The target is a JAB domain-containing protein from Anaerolinea.

Target sequence: MRFPEDMVEQILNHMQGNLQEERCGLIGGVNGEAHLFLPITNILHSPTRFRMDASEQWQAFQTFEAQGLELMAIVHSHPNGPSVPSPTDLAEFAYPGVLYLIAAPTAEGWQLRGFWLDEGQIREEGLEISRNASS

Starting nanobody, numbered sequentially along its chain: QVQLVESGGGLVQAGGSLRLSCAASGIYGTTNSYGWYRQAPGKERELVAGINAWHDDKYYADSVKGRFTISRDNAKNTVYLQMNSLKPEDTAVYYCAAFLFSFIFAGYWGQGTQVTVSS

Backbone model:
Amino acid sequence: MRFPEDMVEQILNHMQGNLQEERCGLIGGVNGEAHLFLPITNILHSPTRFRMDASEQWQAFQTFEAQGLELMAIVHSHPNGPSVPSPTDLAEFAYPGVLYLIAAPTAEGWQLRGFWLDEGQIREEGLEISRNASS
Amino acid sequence: QVQLVESGGGLVQAGGSLRLSCAASGIYGTTNSYGWYRQAPGKERELVAGINAWHDDKYYADSVKGRFTISRDNAKNTVYLQMNSLKPEDTAVYYCAAFLFSFIFAGYWGQGTQVTVSS
Repeated sequence: MRFPEDMVEQILNHMQGNLQEERCGLIGGVNGEAHLFLPITNILHSPTRFRMDASEQWQAFQTFEAQGLELMAIVHSHPNGPSVPSPTDLAEFAYPGVLYLIAAPTAEGWQLRGFWLDEGQIREEGLEISRNASS
Repeated sequence: QVQLVESGGGLVQAGGSLRLSCAASGIYGTTNSYGWYRQAPGKERELVAGINAWHDDKYYADSVKGRFTISRDNAKNTVYLQMNSLKPEDTAVYYCAAFLFSFIFAGYWGQGTQVTVSS
């Protein structure tokens, strides 16, 4: 799963925009390559749970469809850690085949980690971060 | 092949009620999100109500909160919009939409059903 470096920076900046709540967003892509990040409002405004604004989700679905993108990943923050999916994340995840990204603080700063959630199992996906080079 | 067919539109007096149905074929499971959009003449299409696959959450536009109710029957692959206390400004063509979140993401739209609310 491949992510542009500038998109990762955009995601992490959004996730740090309010440390008193989980923040979230959707990522559109094709062939395992991320093309578009759309931040989504967390209507719960909670540091431990998130619920995406439904109108923004629907607008994101239409945007991805119009650009020929698939829903590739769902991303949210754990502003108080840990950097892995919670039991609630496992219990409530309903989108098979979609990558689950967690943005969280570590000793080395905020980092983005990806996971596949399948039948109560967690498997980490190594994220490939590409530089925005001319070629 | 996925198809969405709306029904239940018509002419109704202000203050009345209508129930729209969206029959979906070729769709299986509960991982899909469904929405009702409307478009009045000369206006942009707007999302009126949605029921998301994520947490089965429901959305309503402010203009319809408390009057409209979205629901779905997974056994029948049907989504409903109960419209109560109808107003002339609710007059529009109503469209059903579905977004499938299986191995292949896809968006589908119905043909629309006319709702006309007379004063």

All structures and effects on binding described here come from computed predictions, and none is measured.

Can changing the binder's alanine 53 to isoleucine, histidine 55 to alanine and aspartate 57 to tyrosine be regarded as beneficial for engagement of the target?

Result: No, it is predicted to be detrimental. The replacements make CDR2 more hydrophobic and remove a negative charge. Neither version has a reliable placement on the target, so contacts cannot explain the loss, and the starting design is kept.

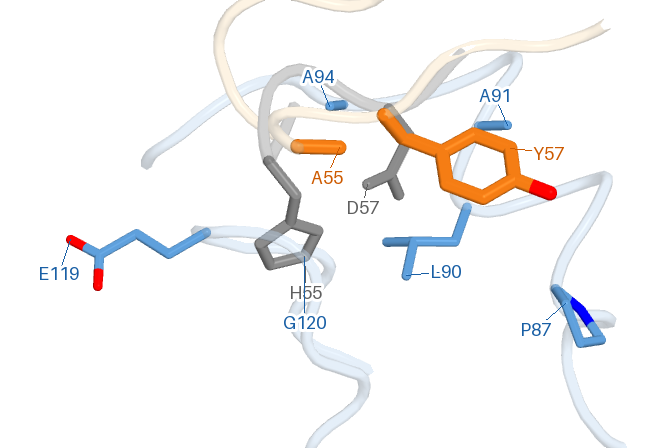
Histidine 55 to alanine and aspartate 57 to tyrosine, with old side chains gray, new ones orange, and target residues including Leu90, Ala91 and Ala94 blue. In every panel, a dashed line is a polar contact in that particular model; the discussion ignores those that don't recur across predictions.

After changing only histidine 55 to arginine, does the binder attach to the target better than before?

Result: No, it is expected to attach less well. Arginine gives CDR2 a longer, positively charged side chain, but where the binder sits remains uncertain.

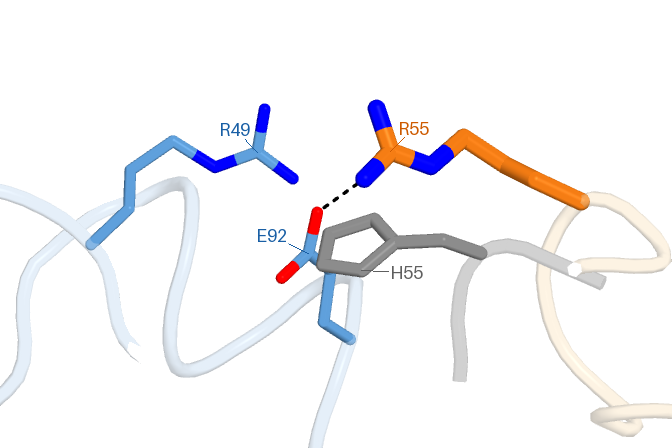
Histidine 55 to arginine, with the target's Arg49 and Glu92.

Does changing the binder's aspartate 57 to glutamate reduce binding to the target?

Result: Yes, it reduces predicted binding. This CDR2 replacement keeps the negative charge and extends it by one carbon. There is no dependable arrangement from which to read a cause.

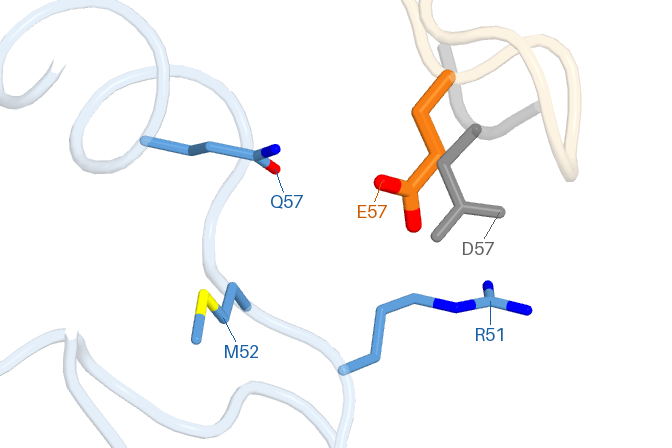
Aspartate 57 to glutamate, with the target's Arg51, Met52 and Gln57.

Is the binder's glycine 50 to tyrosine a neutral change as far as binding goes?

Result: No, it is computed to be detrimental. A large ring takes the place of a flexible CDR2 residue with no side chain, and the binder still finds no clear site.

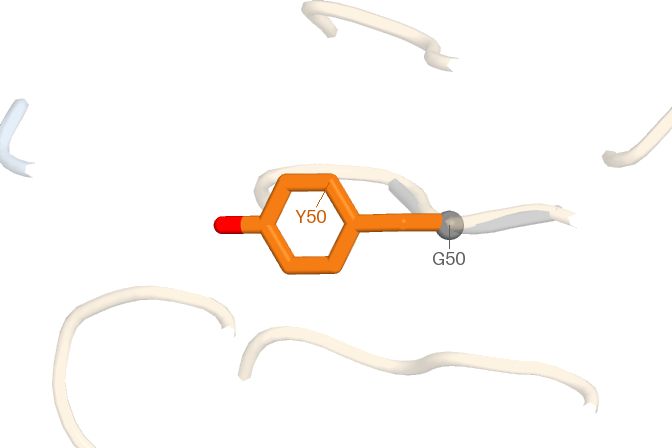
Glycine 50 to tyrosine, with no target residue near enough to be drawn.

What does changing the binder's glycine 35 to phenylalanine do to the interaction with the target?

Result: It loosens the modelled interaction. This time the added bulk is in CDR1. Crowding is conceivable, but the placement is too uncertain to tell.

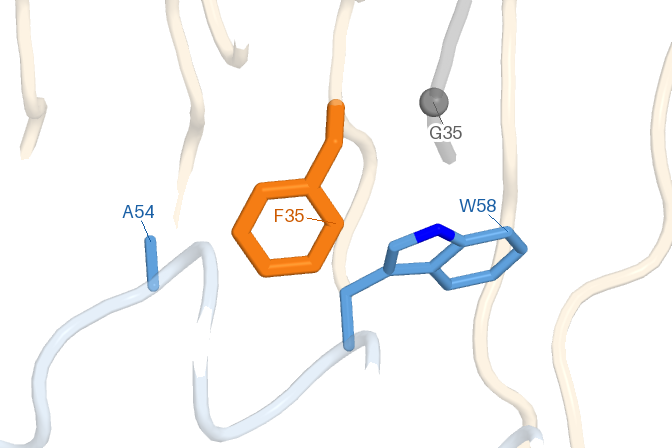
Glycine 35 to phenylalanine, with the target's Ala54 and Trp58.

Can changing the binder's alanine 53 to tyrosine, tryptophan 54 to leucine and histidine 55 to asparagine be regarded as beneficial?

Result: No, the prediction is that it is detrimental. This stretch of CDR2 gains a ring at position 53 and loses rings at 54 and 55. With no trustworthy contacts, the effects cannot be separated.

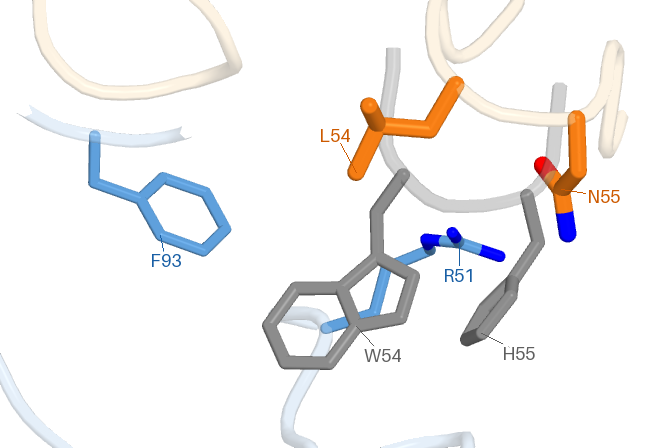
Tryptophan 54 to leucine and histidine 55 to asparagine, with the target's Arg51 and Phe93.

Does the binder attach better after changing glycine 50 to serine, aspartate 57 to threonine and phenylalanine 101 to serine?

Result: No, it is predicted to attach less well. Small hydroxyl-bearing side chains enter CDR2 and CDR3 at the cost of a charge and an aromatic ring. The complex remains ill defined, and the starting sequence is still the best design so far.

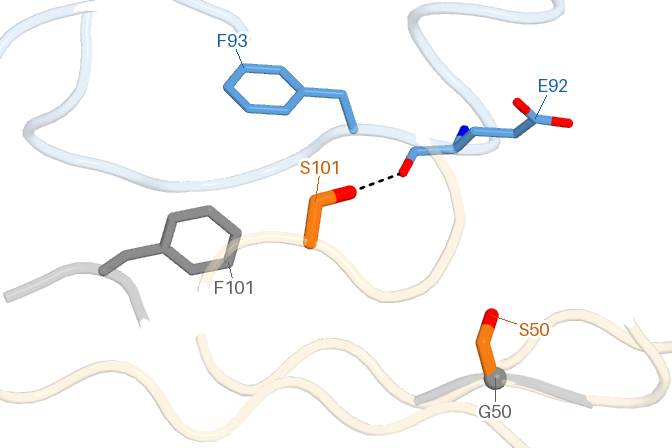
Phenylalanine 101 to serine and glycine 50 to serine, with the target's Glu92 and Phe93.

Does changing the binder's tyrosine 59 to phenylalanine reduce binding to the target?

Result: No, it greatly increases predicted binding. The binder now takes a well-defined position, with Phe59 of CDR2 resting against the target's helical Ala54, Ser55 and Trp58. Only a hydroxyl has been removed. Burying a hydroxyl without a hydrogen-bond partner is costly, so a plain ring plausibly suits this largely nonpolar patch better. The replacement is carried forward.

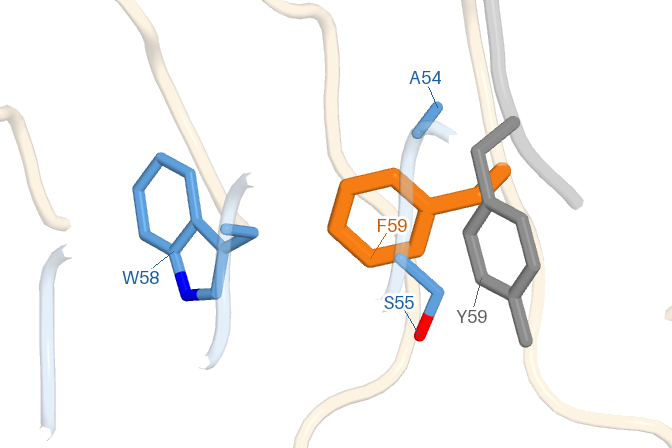
Tyrosine 59 to phenylalanine, with the target's Ala54, Ser55 and Trp58.

Is it neutral for binding to change the binder's aspartate 57 to tyrosine, phenylalanine 99 to isoleucine and isoleucine 104 to arginine?

Result: No, it is predicted to be strongly detrimental, and the binder loses its defined position. In the best design so far, Asp57 forms a salt bridge with the target's Arg51, while Phe99 of CDR3 lies across the target's helical Trp58, Phe61, Gln62 and Glu65. The binder's Ile104 makes no lasting contact. Losing the charge pair, the flat ring or both is a likely cause, though this trial isolates neither. None of the replacements is kept.

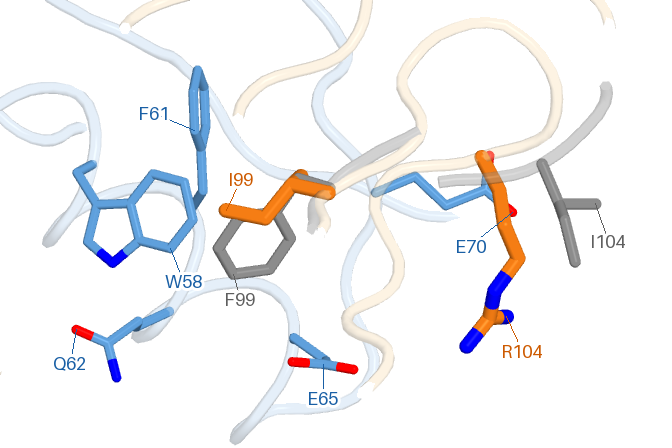
Phenylalanine 99 to isoleucine and isoleucine 104 to arginine, with the target's Trp58, Phe61, Gln62, Glu65 and Glu70.

What does changing the binder's leucine 100 to alanine, phenylalanine 103 to glycine and isoleucine 104 to arginine do to the interaction?

Result: It tightens the modelled interaction. None of the original hydrophobic CDR3 side chains touches the target consistently, and neither does the new Ala100 or Gly103. Arg104, however, forms a salt bridge with the target's Glu70, while the binder's Ala97 loses contact with the target's Trp58.

The gain could come from the new charge pair, from shedding idle bulk or from a more flexible loop. It also suggests that Arg104 is not the main problem in the previous trial. All three replacements join Phe59 in the best design so far.

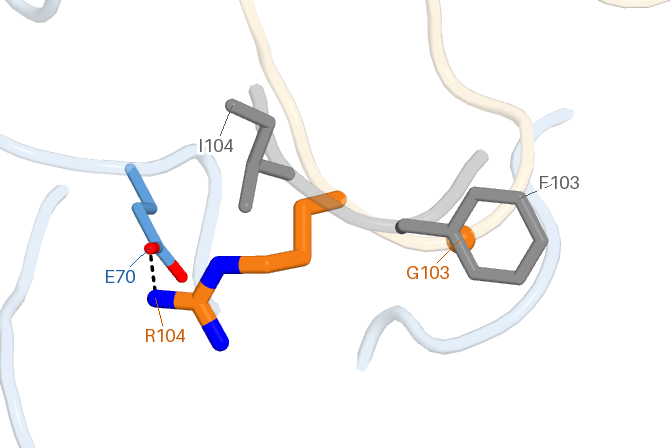
Isoleucine 104 to arginine and phenylalanine 103 to glycine, with the target's Glu70.

Can changing the binder's serine 33 to methionine, aspartate 57 to tyrosine and phenylalanine 105 to valine be regarded as beneficial?

Result: No, it is computed to be detrimental. In CDR1, Met33 keeps serine's contact with the target's Trp58 and also reaches Phe61. In CDR3, Val105 retains contact with the target's Phe61, Glu65, Glu70 and Leu71, adds Phe64, and makes a backbone-to-backbone hydrogen bond with Leu69.

The binder's Tyr57, though, can only lean against the target's Arg51, without a salt bridge. The binder's framework Tyr37 loses its hydrogen bonds to the target's Trp58 and Gln62, and the binder's Asn52 switches its bond from the target's Ala54 backbone to Tyr95. These polar losses may outweigh the added packing. The variant is set aside.

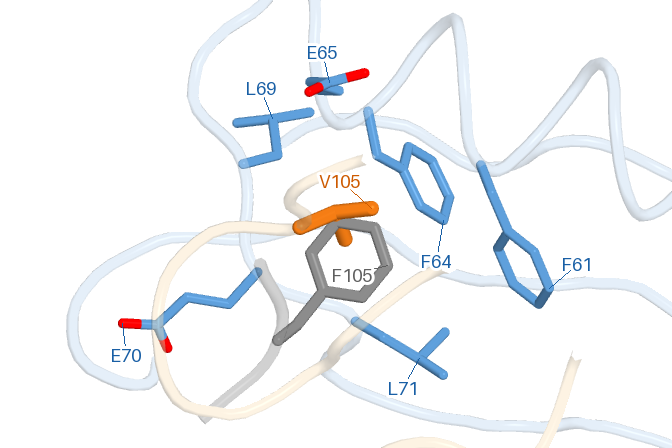
Phenylalanine 105 to valine, with the target's Phe61, Phe64, Glu65, Leu69, Glu70 and Leu71.

After changing aspartate 57 to isoleucine, does the binder attach better than before?

Result: No, it is expected to attach far less well. Ile57 touches the target's Ile43, Arg51 and Ala54, but cannot pair with the arginine's charge. Nearby, the binder's Asn52 trades its hydrogen bond to the target's Ala54 backbone for one to Gln57, and the binder's Trp54 leaves the target's Ala94.

This trial isolates position 57 and suggests that hydrophobic contact is a poor substitute for its salt bridge. Glutamate also fares worse, albeit in the poorly placed starting design, so aspartate's short reach may matter along with its charge. Asp57 stays.

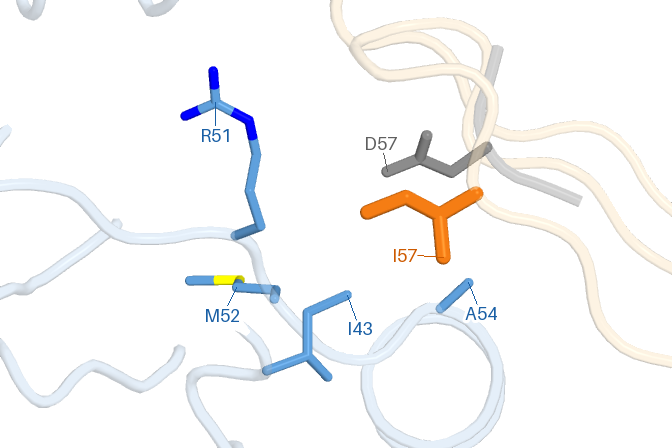
Aspartate 57 to isoleucine, with the target's Ile43, Arg51, Met52 and Ala54.

Does changing the binder's tyrosine 34 to asparagine, phenylalanine 105 to valine and glycine 107 to leucine reduce binding?

Result: No, it increases predicted binding. Val105 again adds contact with the target's Phe64 and a backbone hydrogen bond with Leu69, perhaps because a compact side chain lets the chains approach. Leu107, also in CDR3, rests against the target's Glu65, where glycine offers a backbone hydrogen bond. Asn34 in CDR1, like the tyrosine before it, only grazes the target's Trp58.

The binder's Arg104 gives up its salt bridge with the target's Glu70 and bonds to the backbone of Gly68, so that charge pair appears dispensable. No single replacement can take the credit, and all three are carried forward.

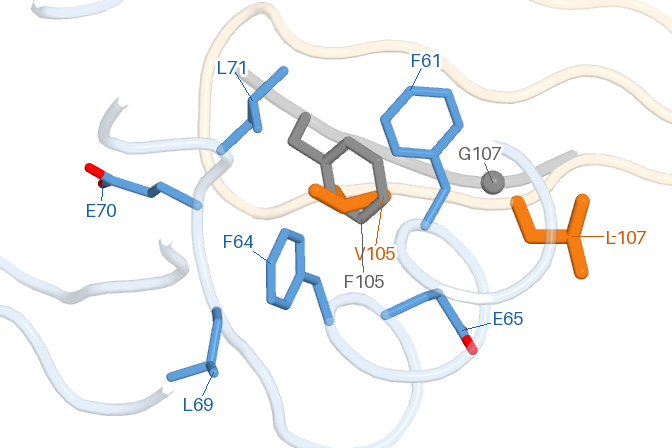
Phenylalanine 105 to valine and glycine 107 to leucine, with target residues including Phe64, Glu65 and Leu69.

Is it neutral for binding to change the binder's histidine 55 to arginine, lysine 58 to alanine and valine 105 to glycine?

Result: No, it is predicted to be highly detrimental, and the binder shifts on the target. His55 of the binder sits against the target's Arg51 and Glu92. Arginine in its place gains a salt bridge with Glu92 but brings positive charge close to the target's Arg49 and Arg51. The binder's Lys58 only brushes the target's Ala54, a contact that alanine loses.

Gly105 makes a backbone hydrogen bond with the target's Leu71, but has no side chain to take over valine's packing around Phe61 and Phe64. Charge repulsion and lost packing are both plausible causes. The best design so far is unchanged.

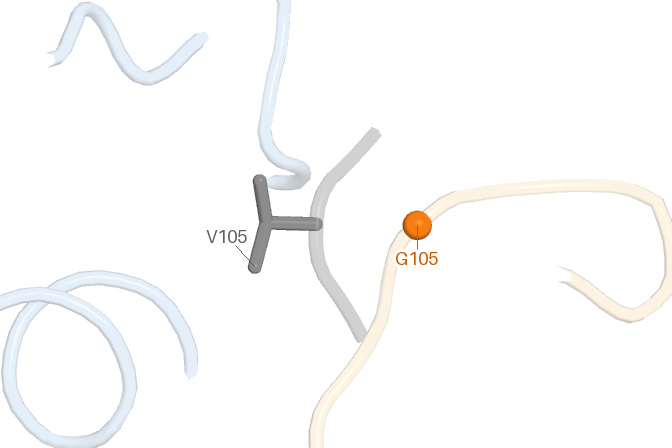
Valine 105 to glycine, with no target residue near enough to be drawn.

What does changing the binder's phenylalanine 99 to tryptophan do to the interaction?

Result: It greatly loosens the modelled interaction. The larger ring keeps contact with the target's Phe61 but leaves Trp58, Gln62 and Glu65 for Phe64, Leu71 and Tyr95. Tryptophan probably does not fit where phenylalanine lies along the helix, and it may compete for space with the binder's Phe101 and Val105. Being aromatic seems not to be enough here, and Phe99 stays.

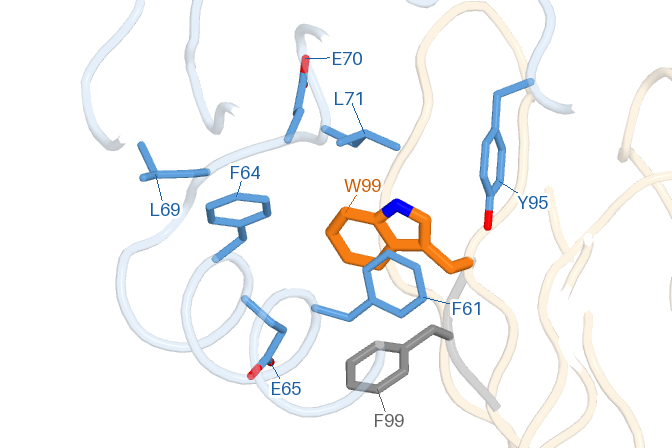
Phenylalanine 99 to tryptophan, with target residues including Phe61, Phe64, Leu71 and Tyr95.

The best design overall carries tyrosine 34 to asparagine, tyrosine 59 to phenylalanine, leucine 100 to alanine, phenylalanine 103 to glycine, isoleucine 104 to arginine, phenylalanine 105 to valine and glycine 107 to leucine. It is predicted to bind far better than the starting nanobody, through a confidently modelled interface.

Final sequence: QVQLVESGGGLVQAGGSLRLSCAASGIYGTTNSNGWYRQAPGKERELVAGINAWHDDKFYADSVKGRFTISRDNAKNTVYLQMNSLKPEDTAVYYCAAFAFSGRVALYWGQGTQVTVSS

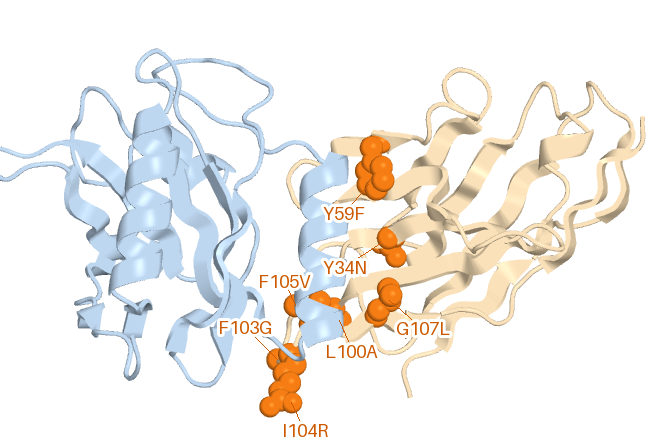
The final complex, with the target pale blue, the binder pale orange and side chains that differ from the start as orange spheres.

The predictions favor a binder that covers the target's helical face around Trp58, Phe61 and Phe64 with well-sized hydrophobic side chains. Phenylalanine at binder positions 59 and 99 has the most direct support. Val105 and Leu107 extend the packing, and Arg104 bonds to the target's Gly68 backbone, although these are tested only in combinations. Binder positions 100 and 103 can be small.

In the favored arrangement, the binder's Trp54 and Phe101 also meet the target's Tyr95, and polar contacts border the packing. The binder's Asp57 pairs with the target's Arg51, its Tyr37 bonds to the target's Trp58 and Gln62, and its Asn52 bonds to the target's Ala54 backbone.

On the binder, the predictions argue against a hydroxyl on the ring at 59, a larger ring at 99 and giving up aspartate at 57. Less conclusively, they also disfavor arginine at 55, beside the target's own arginines, and removing the side chain at 105.